The target is a bacterial protein of the GIY-YIG nuclease family. Its binding site spans helices, strands and loops, with exposed hydrophobic side chains lying among charged ones. The binder is a nanobody (VHH), numbered sequentially along its chain rather than by an antibody scheme.

Target sequence: MSAYIYCLYSTGNGVPRYVGLTDEKVSYRFKQHITAALEKEPGAVYDWIRDAWRQGCDVAVFILQEGIMPNDYAMFEQYWIDQFADLLNVLDNRDGKSNSTIAKQVINAIQAQLKLGRRAVPRDTT

Starting nanobody: DVQLQESGGGLVQAGGSLRLSCAASGSIDDILIMGWWRQAPGKEREFVARIFDSGYTFLADSVKGRFTISIDSAENTLALQMNRLKPEDTAVYYCFANTLRYYWGQGTQVTVSS

Predicted starting complex, target first:
Amino acid sequence: MSAYIYCLYSTGNGVPRYVGLTDEKVSYRFKQHITAALEKEPGAVYDWIRDAWRQGCDVAVFILQEGIMPNDYAMFEQYWIDQFADLLNVLDNRDGKSNSTIAKQVINAIQAQLKLGRRAVPRDTT
Amino acid sequence: DVQLQESGGGLVQAGGSLRLSCAASGSIDDILIMGWWRQAPGKEREFVARIFDSGYTFLADSVKGRFTISIDSAENTLALQMNRLKPEDTAVYYCFANTLRYYWGQGTQVTVSS
């Protein structure tokens, strides 16, 4: 059975705050995160999701890797956690950690997909 | 992939009502959240309302009590009922869907005259 690694990001800035692994559908796991936040479960990830909603943003999912075999789960999960600066996964926050090159590429891809700039709005058109 | 088609925009007098619709098609089985954003001229886009597949709804404070969001799951059609419209509700309204990717439509213009 193969697995996916995904991240959760805010549509406000496109920056991942959580990395997860699942051997089921990513949409099912994403629904579990959303449901826990709706049901007021305690936890930093769920507090962050609720805060994003309060700010008028959404939380969305981006698939980082697929086809991961069971023997490699822990290795690839840790690999992706190590790439990003401000993950809620990490209790031992190393001072000065920055996004890796691949994390910056992921953030750029998310931001492009979101088109964080404005769609054709009157003030942006000229 | 998901396709979103908005309809129902138009010109209305202040105090009036409009009903926006958004039909979703394509790979819709995994849509967890649908909703509406709006963007007025010269402003950033603004969240209006969202509905979860569980039936929970969230509305922006500026529209609470005036707007209602609903979904017809048999038709996969999202609706926004807008009552007691004000000139400040004038904007392009965008439907969105949140699944494994974030999708939105082309928008529909709502204009509320004094």

No experiment stands behind these structures or binding outcomes; all are predictions. Each design is built from, and compared with, the baseline, meaning the best design so far. Swaps are always in the nanobody.

The first design makes the swap Asn98→Met in CDR3. The asparagine rests against target Phe30 and Ala60 and hydrogen-bonds to the backbone of target Val59. The predicted effect is strongly negative. No reliable binding pose emerges, perhaps because methionine gives up the hydrogen bond and its long, flexible chain fits the space poorly.

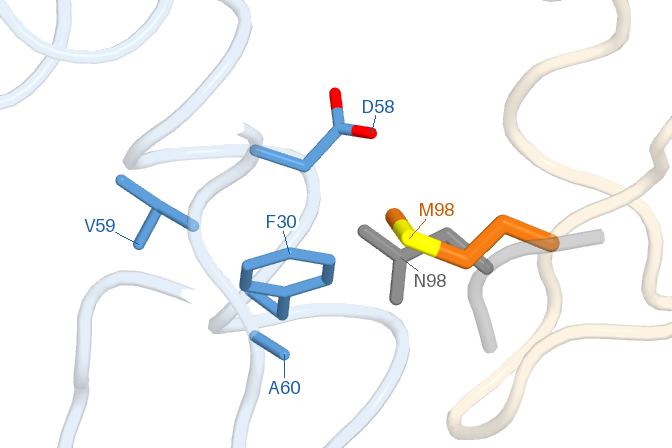
Asn98→Met beside target Phe30, Asp58, Val59 and Ala60, with the old side chain gray, the new one orange and target residues blue. Each close-up shows one of several predicted models, with close polar atoms joined by dashes; the description keeps to bonds found in a majority of the models.

Tyr56→Ser in CDR2 comes with Arg101→Ser in CDR3. The tyrosine lies against target Leu38, while the arginine only grazes target Gln113. Together the swaps are predicted to be neutral, and the baseline stays. Ser56 still reaches target Leu38 and Ser101 has no lasting contact, suggesting that neither large side chain is essential.

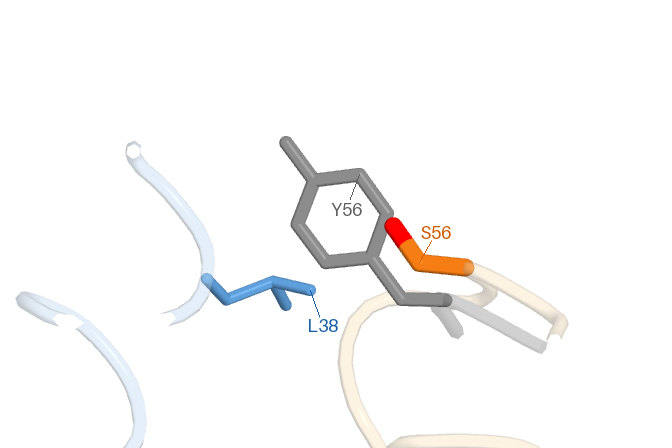
Tyr56→Ser next to target Leu38.

Tyr56→Phe removes just the hydroxyl from the ring that meets target Leu38. This design is about level with the baseline by the score and is not kept. Phenylalanine makes the same contact, so the hydroxyl appears to add little.

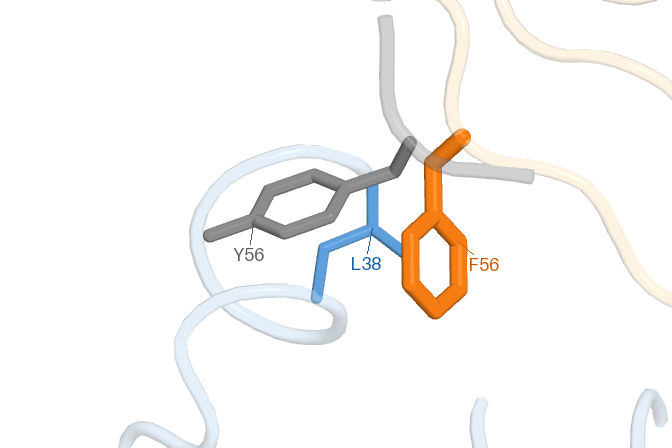
Tyr56→Phe next to target Leu38.

Tyr102→Arg replaces a CDR3 ring that contacts target Thr11, Asp58 and Leu114 and hydrogen-bonds to that aspartate. The design is predicted to bind far worse, and its placement on the target is uncertain. Arginine could in principle pair with the aspartate, but a long, charged side chain may be costly to bury here.

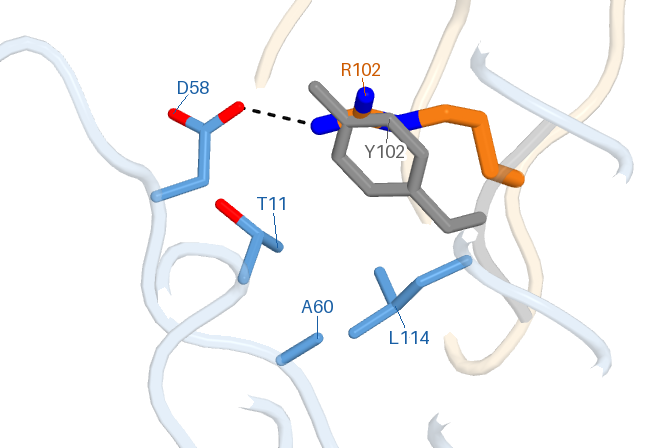
Tyr102→Arg among target Thr11, Asp58, Ala60 and Leu114.

The next design pairs Ile33→Val in CDR1 with Asn98→Leu. The isoleucine just brushes target Ile34; the asparagine contacts target Phe30 and Ala60 and bonds to the backbone of target Val59. The pair is predicted to be beneficial and becomes the baseline. Leu98 sits against target Phe30 and Asp58 without the old hydrogen bond, and Val33 skims that aspartate. Binder Leu100 gains contact with target Phe30 and a backbone-to-backbone hydrogen bond with target Val61. Binder Arg50 adds a bond to the backbone of target Gly56, while binder Phe96 eases off target Asp58. Since methionine is also hydrophobic, leucine's branched shape may be what suits position 98, though the two swaps cannot be credited separately.

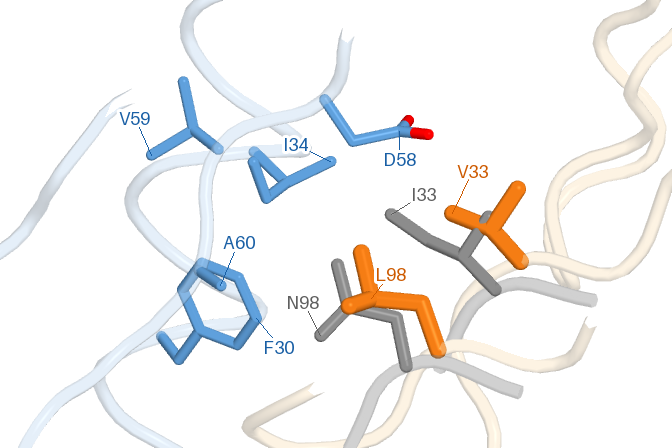
Asn98→Leu and Ile33→Val with target Phe30, Ile34, Asp58, Val59 and Ala60.

Leu100→Met alters the CDR3 residue that nestles among target Val26, Ser27, Phe30 and Val61. The result is inferior by the score. Methionine keeps the backbone bond to target Val61 but loses target Phe30, and binder Asp30 loses a salt bridge to target Lys25 and its packing against target Ser27. Leucine probably fills this hydrophobic patch more snugly.

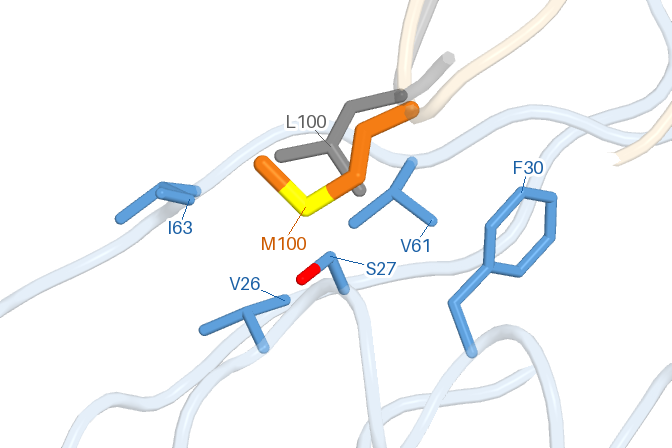
Leu100→Met among target Val26, Ser27, Phe30, Val61 and Ile63.

Phe52→Val in CDR2 is combined with Phe96→Ile and Arg101→Ser in CDR3. Binder Phe52 covers target Ile34, Leu38 and Trp53. Binder Phe96 only grazes target Asp58, as the arginine does target Tyr9, Ala60 and Gln113. The design is predicted to bind much worse and has no dependable pose. Loss of the ring at position 52 is a plausible cause, since valine is too small to cover the same surface, but that swap is not isolated.

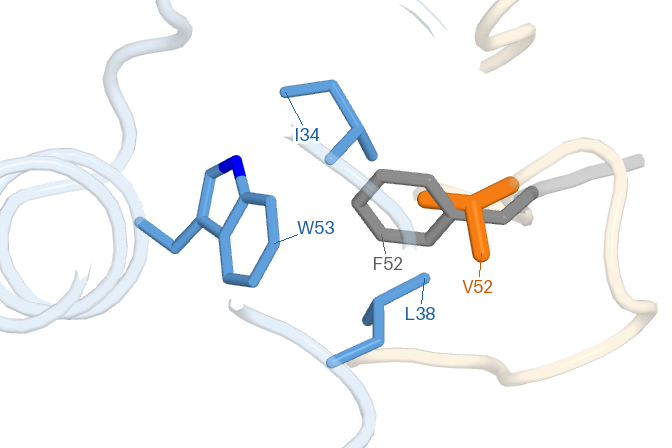
Phe52→Val laid onto the baseline pose, with target Ile34, Leu38 and Trp53.

Arg50→Pro, Phe52→Tyr and Ser54→Arg all fall in CDR2. The old arginine forms a salt bridge with target Asp58 and bonds to the backbone of target Gly56 and Cys57. The phenylalanine lies on target Ile34, Leu38 and Trp53, and the serine skims that leucine. The combination is predicted to be highly deleterious, leaving no trustworthy pose. Proline cannot make arginine's bonds and may distort the strand, while tyrosine brings a hydroxyl to a nonpolar patch; either could contribute.

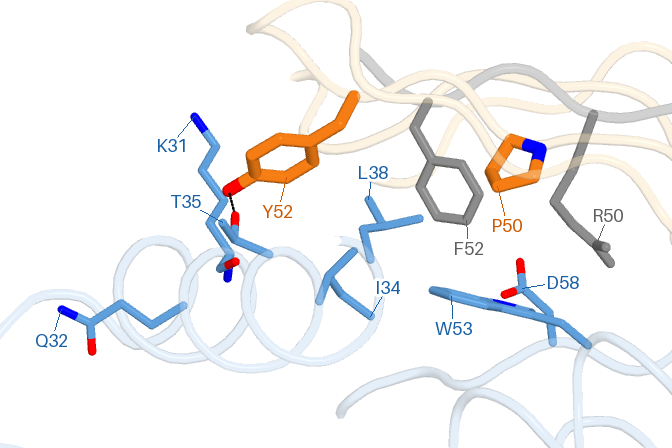
Phe52→Tyr and Arg50→Pro with target residues including Ile34, Leu38, Trp53 and Asp58.

Phe58→Gln exchanges a CDR2 ring that leans on target Leu38 and Trp53 for a polar amide. The predicted effect is negative. Gln58 retains only the tryptophan contact, and the nanobody shifts. Binder Asp1 now pairs with target Arg118, binder Gln3 meets target Val121, and binder Arg50 meets target Trp53 but loses its bond to target Gly56. Binder Asp30 loses its salt bridge to target Lys25 and its packing against target Ser27. The gains apparently do not cover the losses.

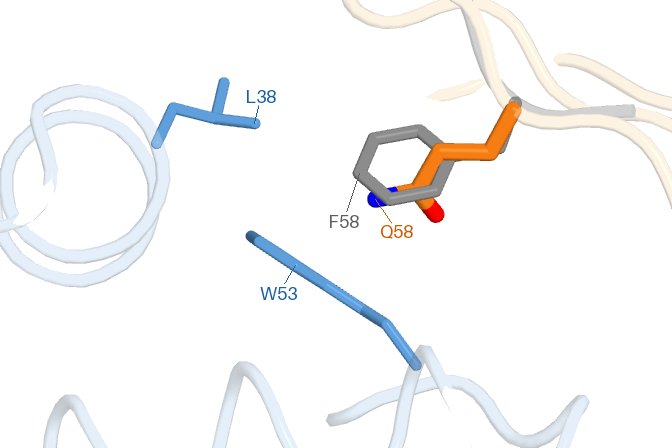
Phe58→Gln beside target Leu38 and Trp53.

Tyr102→Leu replaces a residue that, in this baseline, both rests against and hydrogen-bonds to target Thr11 and Asp58. The design is predicted to bind better and is carried forward. Leu102 keeps only the packing with target Thr11, and binder Leu98 gains target Ala60. Binder Asp30 loosens from target Lys25 and Ser27, and binder Arg50 loses its bond to target Gly56. The contacts do not fully explain the gain. A compact, uncharged side chain may let CDR3 settle in a way that tyrosine and arginine do not.

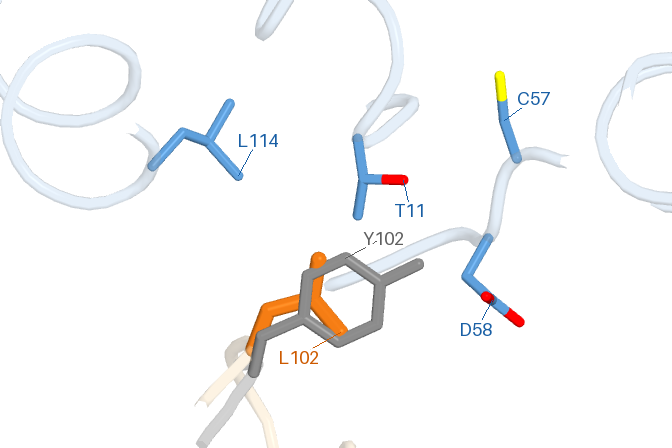
Tyr102→Leu with target Thr11, Cys57, Asp58 and Leu114.

Asp30→Ile, Phe52→Tyr and Leu98→Gln span all three CDRs. The aspartate now only brushes target Ser27, the phenylalanine covers target Ile34, Leu38 and Trp53, and the leucine contacts target Phe30 and Ala60. By the score, this design is far inferior. It cannot be placed with confidence, possibly because the swaps at 52 and 98 put polar groups against two hydrophobic surfaces at once.

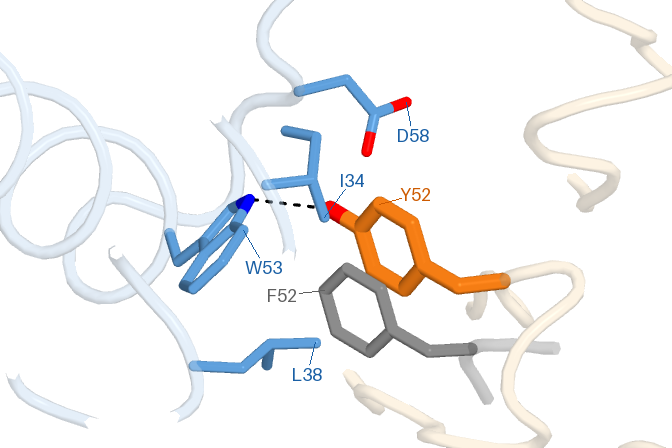
Phe52→Tyr near target Ile34, Leu38, Trp53 and Asp58.

Thr99→Glu and Arg101→Glu make CDR3 more acidic. The threonine has a glancing contact with target Phe30, and the arginine lies along target Gln113. Predicted binding is essentially unchanged, so the baseline stands. Both glutamates touch the target only lightly, which may be why their charge is tolerated. Binder Asp30 regains its bonds to target Lys25 and Ser27, while the binder's framework residues Arg45 and Trp104 lose, respectively, packing with target Arg118 and a bond to target Gly117.

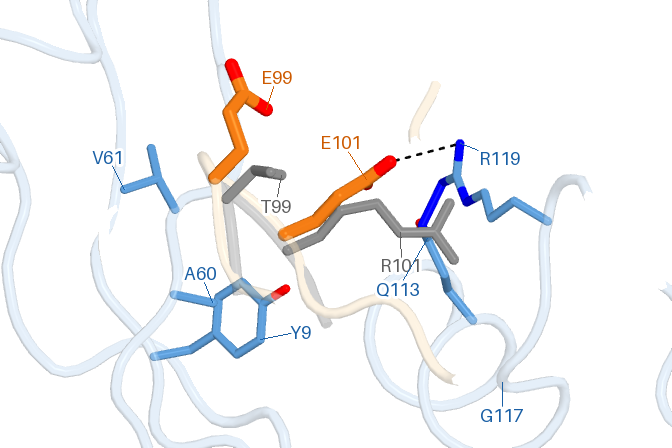
Arg101→Glu and Thr99→Glu with target residues including Tyr9, Ala60, Val61 and Gln113.

Leu100→Asp places a carboxylate where leucine contacts target Val26, Ser27, Phe30 and Val61. The swap is predicted to be severely deleterious, and no convincing pose remains. Aspartate would probably have to shed its water in this largely nonpolar patch, with no positive partner among those residues.

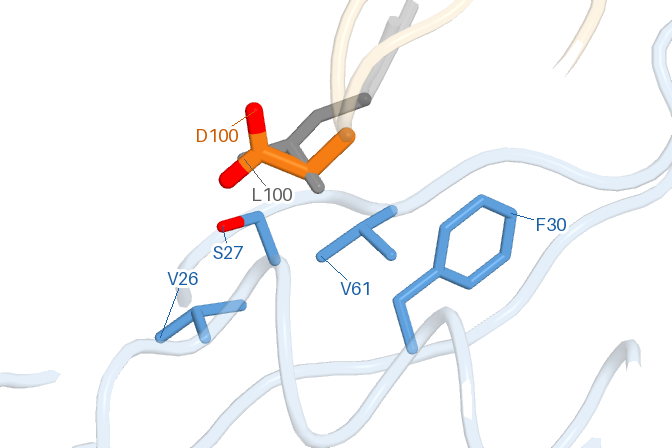
Leu100→Asp among target Val26, Ser27, Phe30 and Val61.

Leu32→Asp in CDR1 accompanies Arg50→Met and Tyr56→Pro. The leucine sits against target Phe30, Lys31 and Ile34. The arginine contacts target Trp53 and bonds to target Cys57 and Asp58, and the tyrosine meets target Leu38. The predicted effect is large and negative, with no well-defined pose. A charge on a hydrophobic contact, a lost salt bridge and a proline constraining CDR2 are all possible causes.

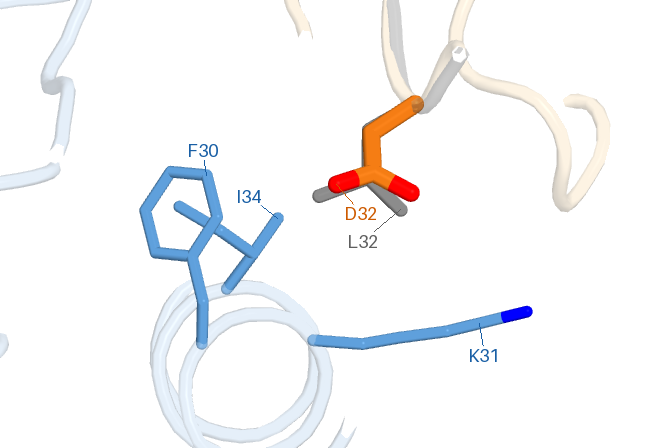
Leu32→Asp laid onto the baseline pose, with target Phe30, Lys31 and Ile34.

Another design combines Tyr56→Thr, Phe58→Gln and Thr99→Glu. Both rings contact target Leu38, the phenylalanine also meets target Trp53, and the threonine grazes target Phe30. This design is superior by the score and becomes the baseline. Gln58 rests on target Trp53, while Thr56 and Glu99 only skim target Leu38 and Phe30, respectively. Binder Asp30 recovers its salt bridge to target Lys25 and its hydrogen bond and packing with target Ser27, which may contribute. Phe58→Gln alone is predicted to be deleterious in an earlier baseline, so its effect may depend on the surrounding sequence or be outweighed by the other swaps.

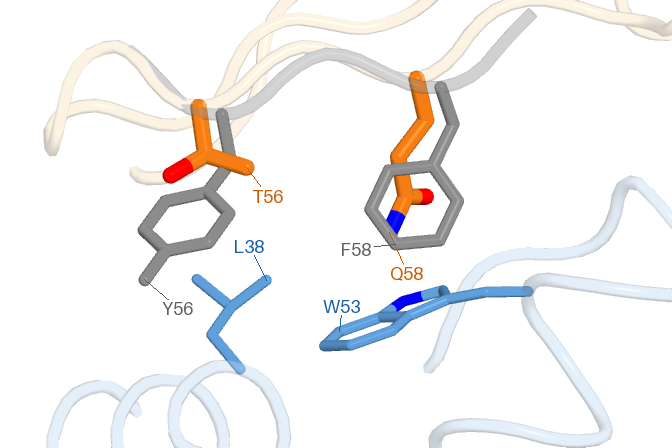
Phe58→Gln and Tyr56→Thr beside target Leu38 and Trp53.

Arg50→Pro and Phe52→Tyr are next joined by Asp53→Gly, also in CDR2. The arginine engages target Trp53, Cys57 and Asp58, the phenylalanine covers target Ile34, Leu38 and Trp53, and the aspartate pairs with target Lys31. The design is predicted to bind far worse, and its pose is unresolved. Removing two salt bridges while changing backbone flexibility probably undermines CDR2, although each swap's share is unknown.

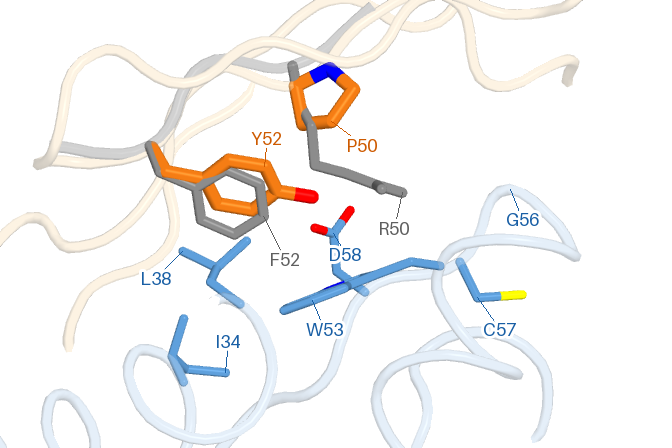
Phe52→Tyr and Arg50→Pro laid onto the baseline pose, with target Ile34, Leu38, Trp53, Gly56, Cys57 and Asp58.

Asp30→Glu and Leu32→Gln in CDR1 come with Leu100→Met. The aspartate bonds to target Lys25 and Ser27, binder Leu32 contacts target Phe30, Lys31 and Ile34, and binder Leu100 fills the patch around target Val26 and Val61. The set is predicted to be strongly deleterious. Glu30 keeps the salt bridge but loses target Ser27, Gln32 loses target Ile34, and binder Arg101 slips off target Gln113. Met100 retains leucine's contacts here. Poorer CDR1 packing may add to the penalty that methionine carries on its own.

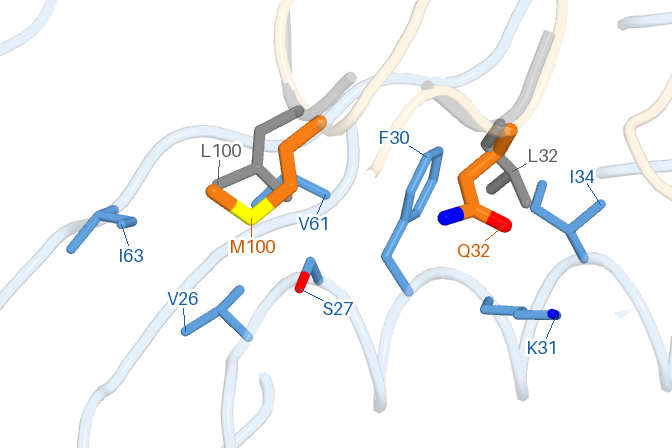
Leu100→Met and Leu32→Gln with target residues including Val26, Phe30, Lys31, Ile34 and Val61.

Ile31→Leu in CDR1 is tried with Thr56→Val and Arg101→Pro. The isoleucine has no consistent target contact, the threonine brushes target Leu38, and the arginine lies against target Gln113. The result is far inferior by the score. Leu31 and Val56 behave much like their predecessors, and Pro101 hardly reaches target Gln113. Binder Trp37 gains a hydrogen bond to target Asp58, but binder Leu100 loses target Phe30 and its backbone bond to target Val61, and binder Leu102 loses target Thr11. Since serine and glutamate at 101 both occur in neutral designs, the likely problem is proline reshaping the CDR3 backbone.

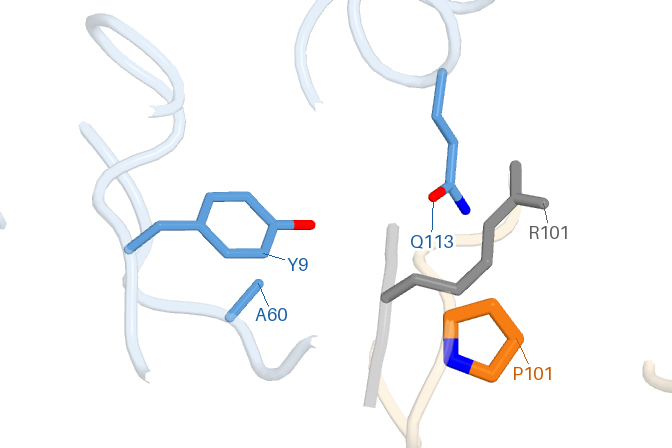
Arg101→Pro near target Tyr9, Ala60 and Gln113.

The best design overall carries Ile33→Val, Tyr56→Thr, Phe58→Gln, Asn98→Leu, Thr99→Glu and Tyr102→Leu. It is predicted to bind far better than the starting nanobody, and its interface is modelled with confidence.

Final nanobody: DVQLQESGGGLVQAGGSLRLSCAASGSIDDILVMGWWRQAPGKEREFVARIFDSGTTQLADSVKGRFTISIDSAENTLALQMNRLKPEDTAVYYCFALELRLYWGQGTQVTVSS

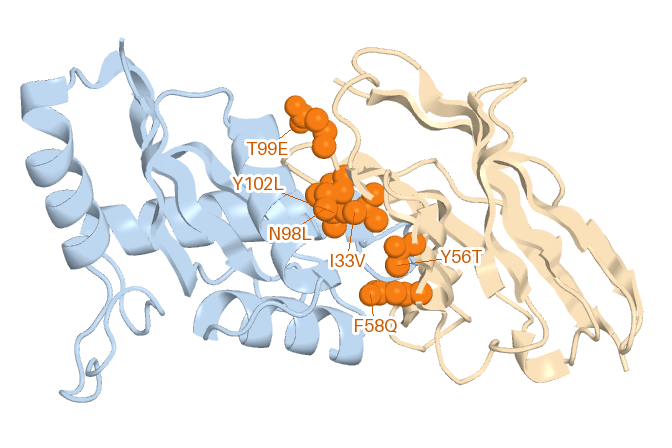
The whole final complex, with the target pale blue, the binder pale orange and side chains that differ from the start as orange spheres.

Against this target, the predictions favor a hydrophobic core of well-fitted side chains. Binder leucines at 32, 98 and 100 surround target Phe30, a leucine at 102 meets target Thr11, and binder Phe52 covers target Ile34, Leu38 and Trp53. The backbone bond from binder Leu100 to target Val61 appears worth preserving. So do the surrounding salt bridges, from binder Asp30, Arg50 and Asp53 to target Lys25, Asp58 and Lys31, respectively. The evidence is most direct for binder positions 98, 100 and 102, because 30, 32, 50, 52 and 53 change only alongside other swaps.

Binder positions 56, 99 and 101 are more permissive and accept polar side chains, while glutamine at 58 is favored only as part of a combination. The predictions argue against methionine at 98 or 100, aspartate at 100 and arginine at 102. They also disfavor combinations that make 32 or 98 polar, replace the phenylalanine at 52, or put proline at 50, 56 or 101.